# Side-chain replacements in a minibinder against an ArsR family regulator

The target is a bacterial transcriptional regulator of the ArsR family, possibly a single domain of the full protein. Its binding site is a mostly helical surface, rich in leucine, methionine and phenylalanine and bordered by polar residues. The binder has 93 residues and meets this surface with two helices.

Target sequence: MTNTLNSIFQALSDPTRRRILQMLNEGDKSAGEIASAFHISAPSVSHHLSVLKNANLVTTTRIGQSIVYSLNTTVMQELLGVMMELFKVDKSTSDPSTFDAGETTDERESNANDTL

Starting binder: SAARRARERELEAILRRLQERRKHLVFEGFERGLEAMDAIAAIRAAGGSPPGQARIEQIARSTYAQLAVLWWKDKRAQRAMRLARRLLAEVRA

All structures and binding effects described here are computed predictions, not experimental measurements. Each mutant is built on and compared with the incumbent, the best design so far. Replacements are always in the binder, and target residues are marked as such.

## 1. E31F

E31F, in helix 1, is predicted to be neutral. The glutamate only grazes target Q22, whereas phenylalanine lies against target R18 and Q22. Other contacts rearrange, and binder Q19 loses its hydrogen bond to target T73, so gains and losses may cancel. The starting design remains the incumbent.

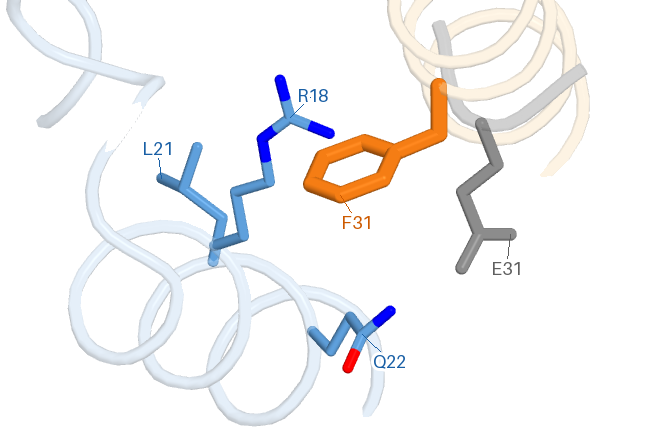
E31F beside target R18, L21 and Q22, with the old side chain in gray, the new one in orange and target residues in blue. Dashes in these pictures mark polar contacts in a single prediction; the text follows the consensus of the predictions, so the two can differ.

## 2. L67K

Predicted affinity decreases with L67K. This helix 2 leucine sits among target L80, M83, M84 and F87; lysine keeps only L80 and M84 of that group, and the binder repositions. A charged tip probably suits such a nonpolar patch poorly, and the leucine stays.

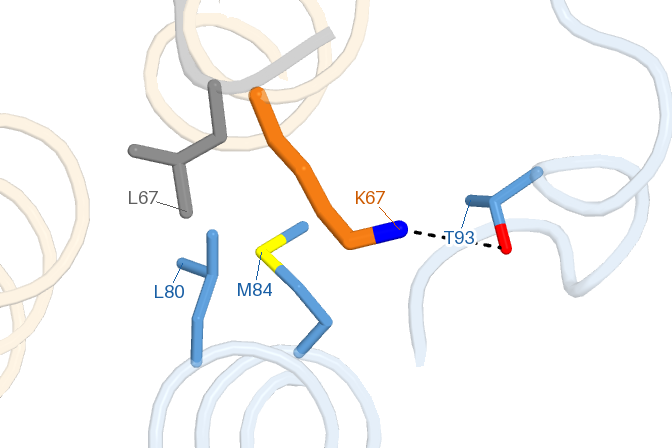
L67K near target L80, M84 and T93, with the old binder superposed on the new pose.

## 3. F27N

F27N is predicted to weaken binding greatly and is set aside. From helix 1, the phenylalanine spans target L21, Q22, N25 and M76. Asparagine reaches only target N25, adding a backbone hydrogen bond there, while the binder moves and its K23 loses packing against target N25 and L71. The polar link appears a poor exchange for the ring's broad surface.

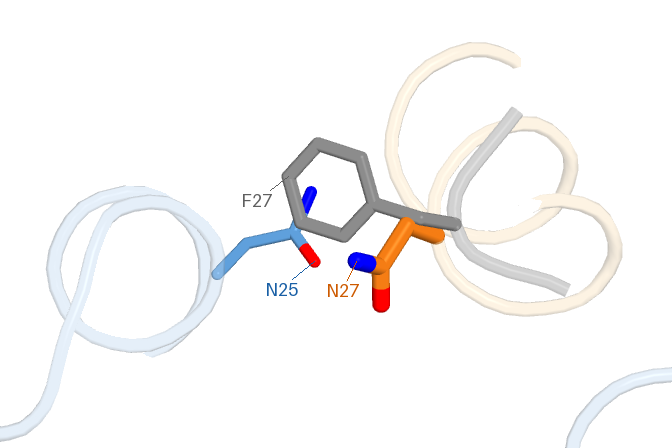
F27N beside target N25, with the old binder superposed on the new pose.

## 4. W71S

W71S leaves predicted affinity essentially unchanged. The helix 2 tryptophan rests on target M84, while serine merely brushes target L80 and M84. In the adjusted pose, binder R22 gains a hydrogen bond to target Q77 as binder Q19 loses its own to target T73. The large ring seems dispensable here, but the incumbent stands.

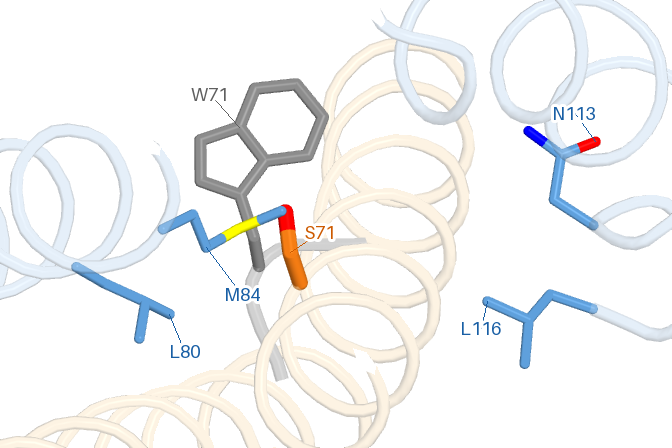
W71S with target L80, M84, N113 and L116.

## 5. M37D + Y64F

Together, M37D + Y64F are predicted to be strongly deleterious. In the incumbent, M37 in helix 1 contacts target F9, L86 and F87, and Y64 in helix 2 covers target M84, F87 and K88. The mutant cannot be placed reliably, so its contacts are unknown. A carboxylate in a hydrophobic cluster is a plausible cause, though the pair does not separate the two effects.

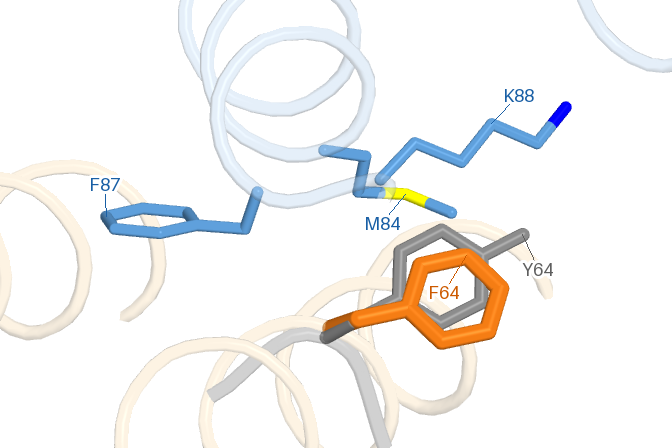
Y64F with target M84, F87 and K88, the mutant overlaid on the incumbent's pose.

## 6. E31D + W71H

E31D + W71H is predicted to weaken binding. The shorter aspartate gives up a marginal contact with target Q22, and the binder settles differently, with histidine against target L80 and M84 where tryptophan engages only the latter. These contacts do not explain the decline, and neither replacement is kept.

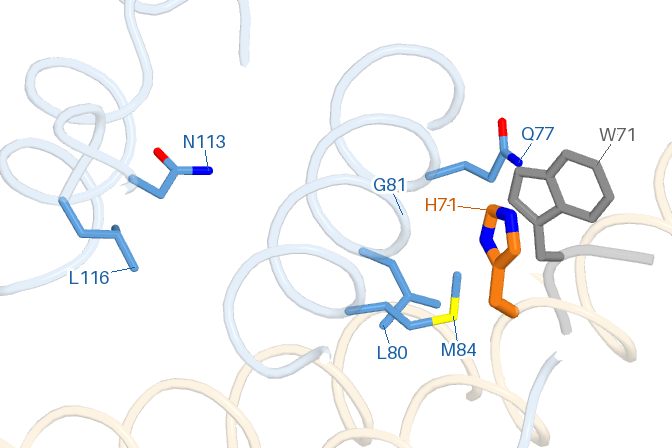
W71H with nearby target residues including Q77, L80, G81 and M84.

## 7. K23R + M81I

The prediction for K23R + M81I is neutral, so the incumbent holds. The helix 1 lysine hydrogen-bonds to the backbone of target N25 and lies along target N25 and L71; arginine only skims target N25 and T73. Binder position 81, in helix 2, makes no lasting contact either way. The lysine's interactions appear expendable, at least in this pairing.

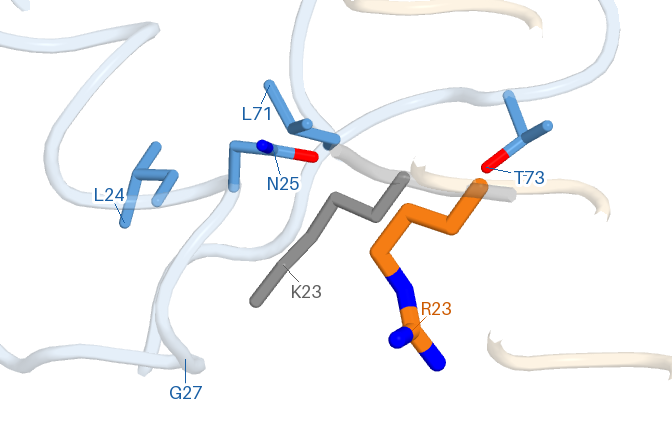
K23R among target L24, N25, G27, L71 and T73.

## 8. F27I + Q78I

With F27I + Q78I, predicted affinity decreases sharply. Binder I27 retains target L21 and Q22 but misses N25 and M76, and I78 in helix 2 drops a faint contact with target Q77. The salt bridge from binder D38 to target R18 also disappears. Loss of the ring's reach would agree with F27N, although Q78I may contribute.

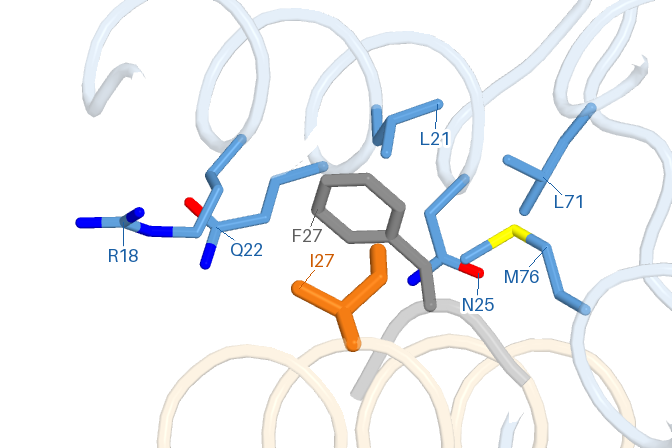
F27I with target R18, L21, Q22, N25, L71 and M76.

## 9. L67Y

L67Y is predicted to be highly deleterious. Tyrosine meets the same target residues as leucine: L80, M83, M84 and F87. Binder Q19 loses its hydrogen bond to target T73, but neutral mutants lose it too, so the contacts leave the result unexplained. The bulkier ring or its hydroxyl may fit badly.

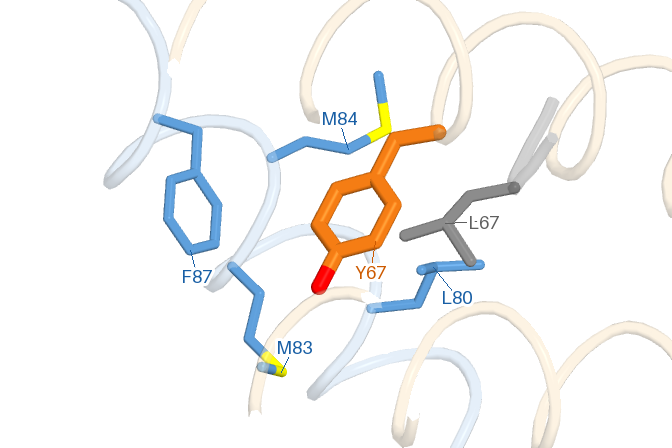
L67Y against target L80, M83, M84 and F87.

## 10. L67N

Predicted affinity decreases for L67N. The binder shifts, and of leucine's partners only target L80 remains. Asparagine is close to leucine in size, which suggests that this position needs nonpolar character as well as a suitable volume.

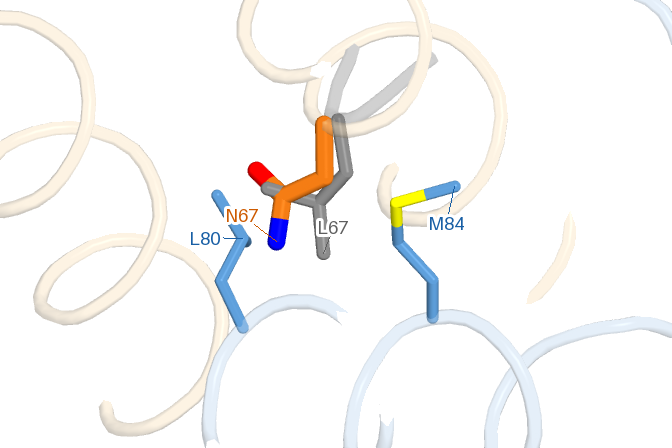
L67N near target L80 and M84, with the old binder superposed on the new pose.

## 11. H24N + V26D

H24N + V26D, both in helix 1, is predicted to weaken binding severely. In the incumbent, H24 lightly touches target N25 and V26 sits against target M76 and Q77. No dependable arrangement emerges for the mutant. Burying a charge beside the methionine could be responsible, but H24N cannot be excluded.

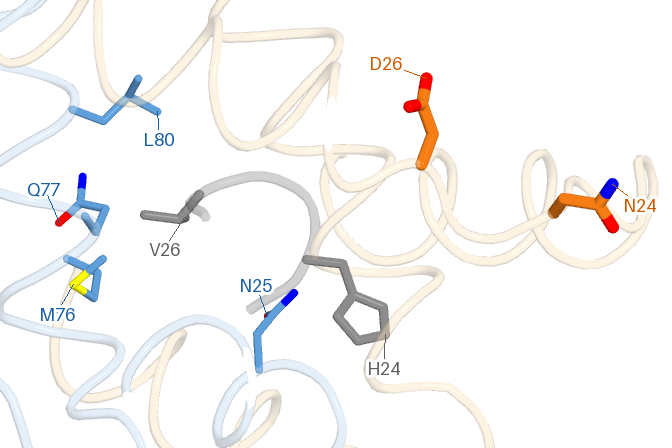
H24N + V26D with target N25, M76, Q77 and L80, the mutant overlaid on the incumbent's pose.

## 12. L67A

L67A brings a large decrease in predicted affinity. Alanine holds target M84 but falls short of L80, M83 and F87, probably leaving a gap. With lysine, tyrosine and asparagine also unfavorable, the patch seems to prefer a medium-sized aliphatic side chain.

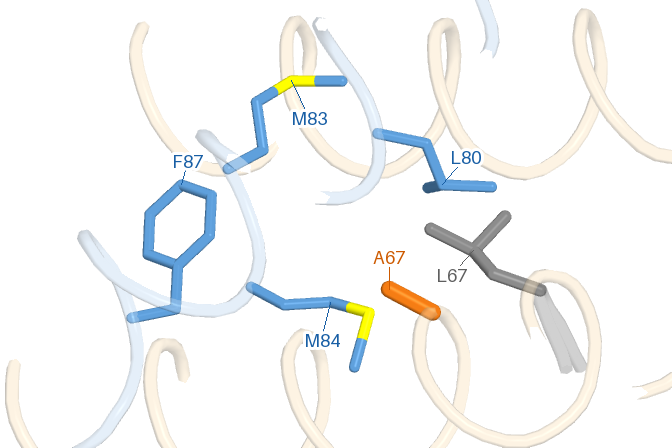
L67A facing target L80, M83, M84 and F87.

## 13. R22L + I40A

The helix 1 pair R22L + I40A is predicted to be strongly deleterious. Beforehand, binder R22 sits at the fringe of target T73 and Q77, and binder I40 leans on target F87. The mutant's position on the target is too uncertain to interpret. Losing a polar edge residue, losing hydrophobic cover, or both could account for the result.

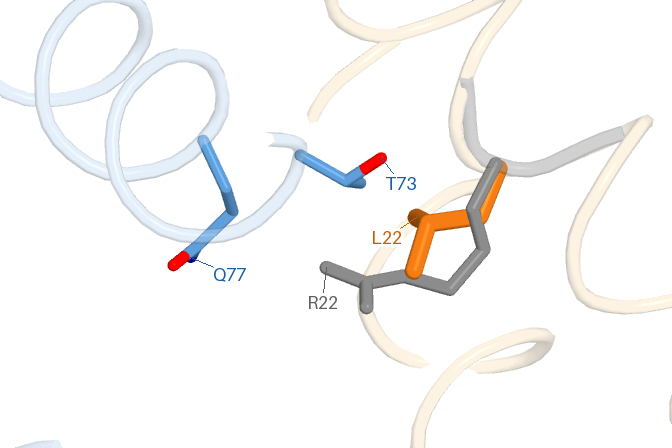
R22L near target T73 and Q77, the mutant overlaid on the incumbent's pose.

## 14. W71L

W71L is predicted to be neutral and is not adopted. Tryptophan's contact with target M84 gives way to glancing ones with target L80 and M84. As with serine, binder R22 gains a hydrogen bond to target Q77 while binder Q19 releases target T73, again suggesting that position 71 can do without an aromatic ring.

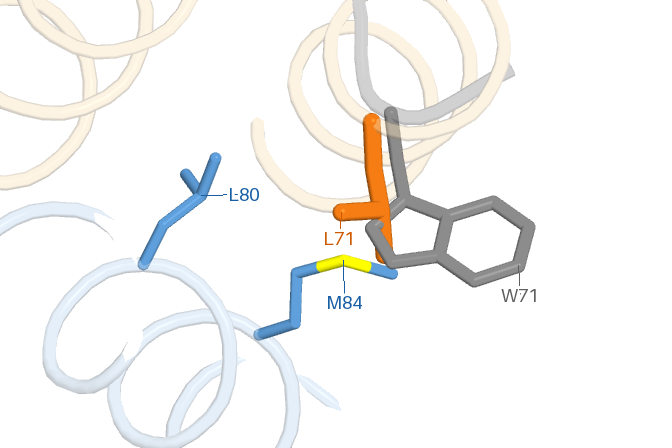
W71L beside target L80 and M84, with the old binder superposed on the new pose.

## 15. H24L + M37L

Binding is predicted to weaken with H24L + M37L. Position 24 stays in marginal contact with target N25, while L37 keeps target F87 but loses F9 and L86. The salt bridge between binder D38 and target R18 also breaks. Methionine's longer, flexible chain may reach this cluster better, though its effect is not isolated. The starting design is still the incumbent.

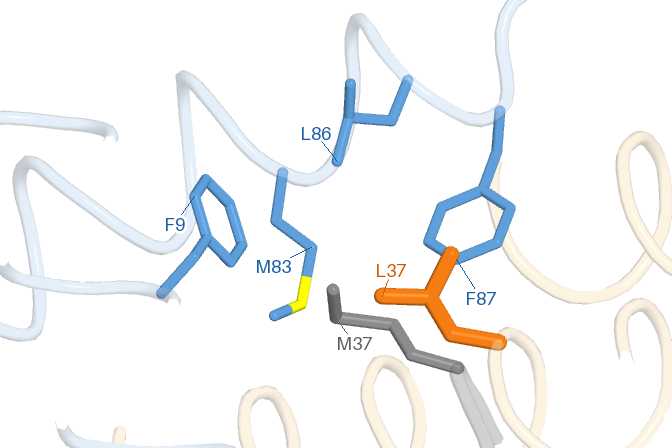
M37L with target F9, M83, L86 and F87.

## 16. F30V + A80K

F30V + A80K is predicted to strengthen binding greatly and becomes the incumbent. In helix 1, F30 contacts target L12, L21, M76 and L79; valine instead meets target M76, L79 and M83 as the binder reseats. In helix 2, A80 has no regular partner, whereas lysine just reaches target D114 and L116.

A smaller side chain at position 30 may let the helices settle more comfortably, and the lysine may add some attraction to the target's aspartate. Neither can be credited alone.

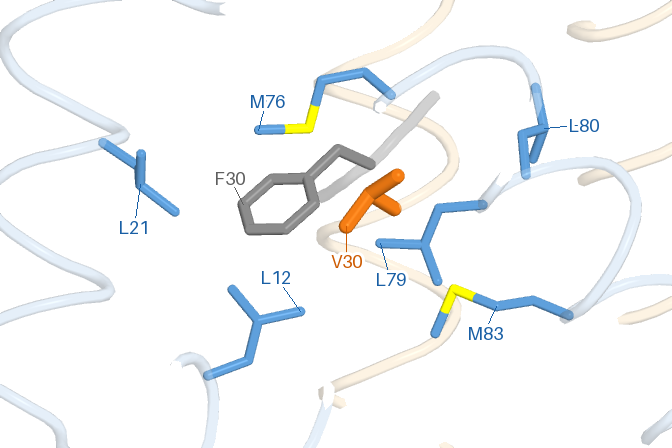
F30V among target L12, L21, M76, L79, L80 and M83.

## 17. R79E

On the new incumbent, R79E makes no appreciable difference to predicted affinity. Neither side chain at this helix 2 position engages the target consistently, which probably explains why the charge reversal is tolerated. The arginine is retained.

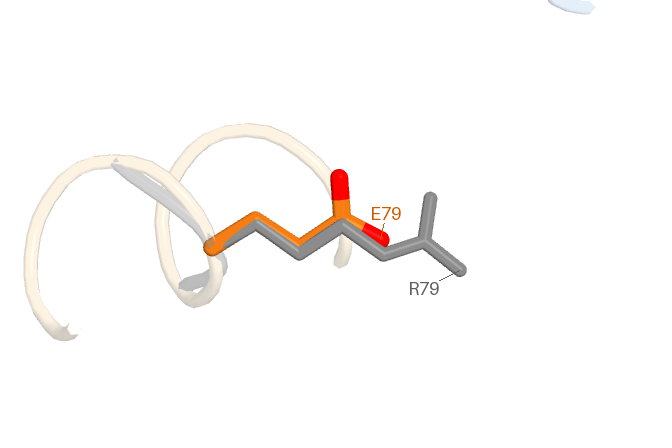
R79E with the old binder superposed on the new pose and no target residue near enough to draw.

## 18. D74I

D74I is predicted to be beneficial and is carried forward. The helix 2 aspartate hardly reaches target Q77, but isoleucine rests against it. The pose adjusts, with binder R22 gaining a hydrogen bond to the same glutamine and binder L67 losing target M83. Isoleucine plausibly offers a better surface for the glutamine's methylene groups while leaving its amide free to pair.

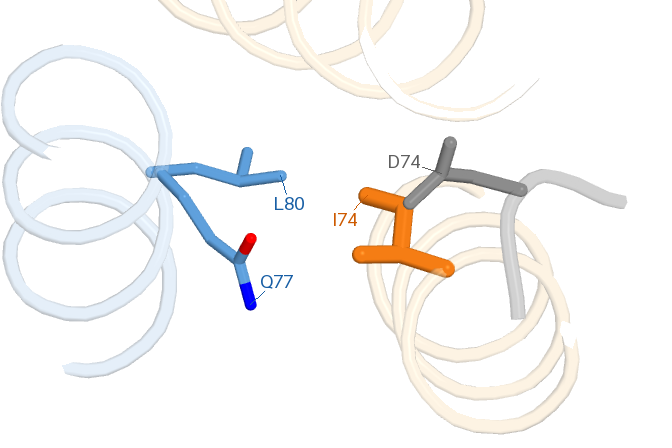
D74I beside target Q77 and L80.

## 19. A60G + Y64L

A60G + Y64L, in helix 2, is predicted to be neutral, and the incumbent is unchanged. Glycine loosens alanine's contact with target F87, while leucine preserves tyrosine's contacts with target M84, F87 and K88. As the binder shifts, its I40 leaves target F87 and its R61 leaves target V89. An aliphatic side chain seems adequate at position 64 in this combination.

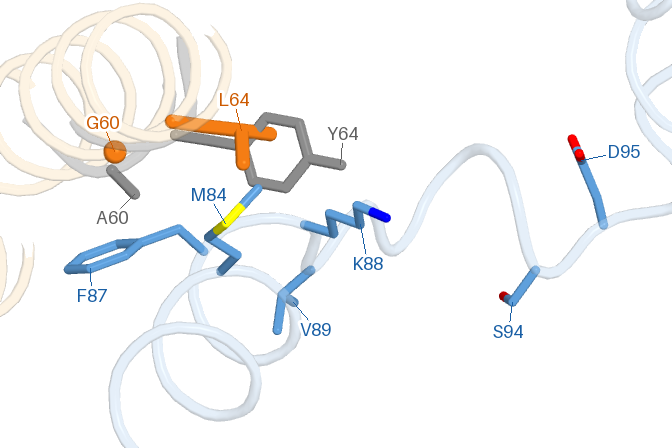
A60G + Y64L with nearby target residues including M84, F87, K88 and V89.

## The best design and what the target favors

The best design carries F30V + D74I + A80K. Its predicted binding is much stronger than that of the starting design, and its interface is modelled with confidence.

Final binder: SAARRARERELEAILRRLQERRKHLVFEGVERGLEAMDAIAAIRAAGGSPPGQARIEQIARSTYAQLAVLWWKIKRAQRKMRLARRLLAEVRA

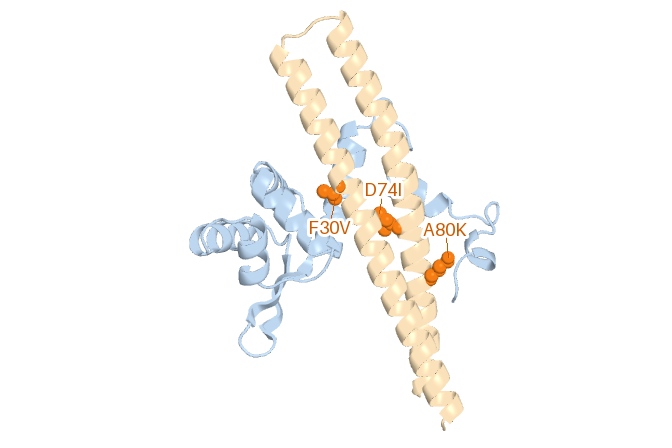
The final complex, with the target in pale blue, the binder in pale orange and the side chains of F30V + D74I + A80K as orange spheres.

The predictions favor a hydrophobic binder face with closely matched side-chain sizes. The clearest preferences are phenylalanine at binder position 27, across target L21, Q22, N25 and M76, and leucine at 67, against target L80, M84 and F87. Paired replacements suggest, less directly, keeping binder V26 by target M76, binder M37 by target F9 and F87, and binder I40 by target F87. Valine at 30 is favored together with lysine at 80; in the final model that valine meets target M76, L79 and L80.

At the polar border, the favored design flanks target Q77 with a nonpolar I74 and hydrogen bonds from its R22 and Q78, and it keeps the salt bridge from binder D38 to target R18. Binder position 71 tolerates serine or leucine, 31 accepts phenylalanine, and 79 accepts the opposite charge.

The predictions argue against losing the ring at binder position 27, against tiny, polar, charged or bulky side chains at 67, and probably against acidic ones at 26 and 37. On this target, fit appears to matter more than added bulk.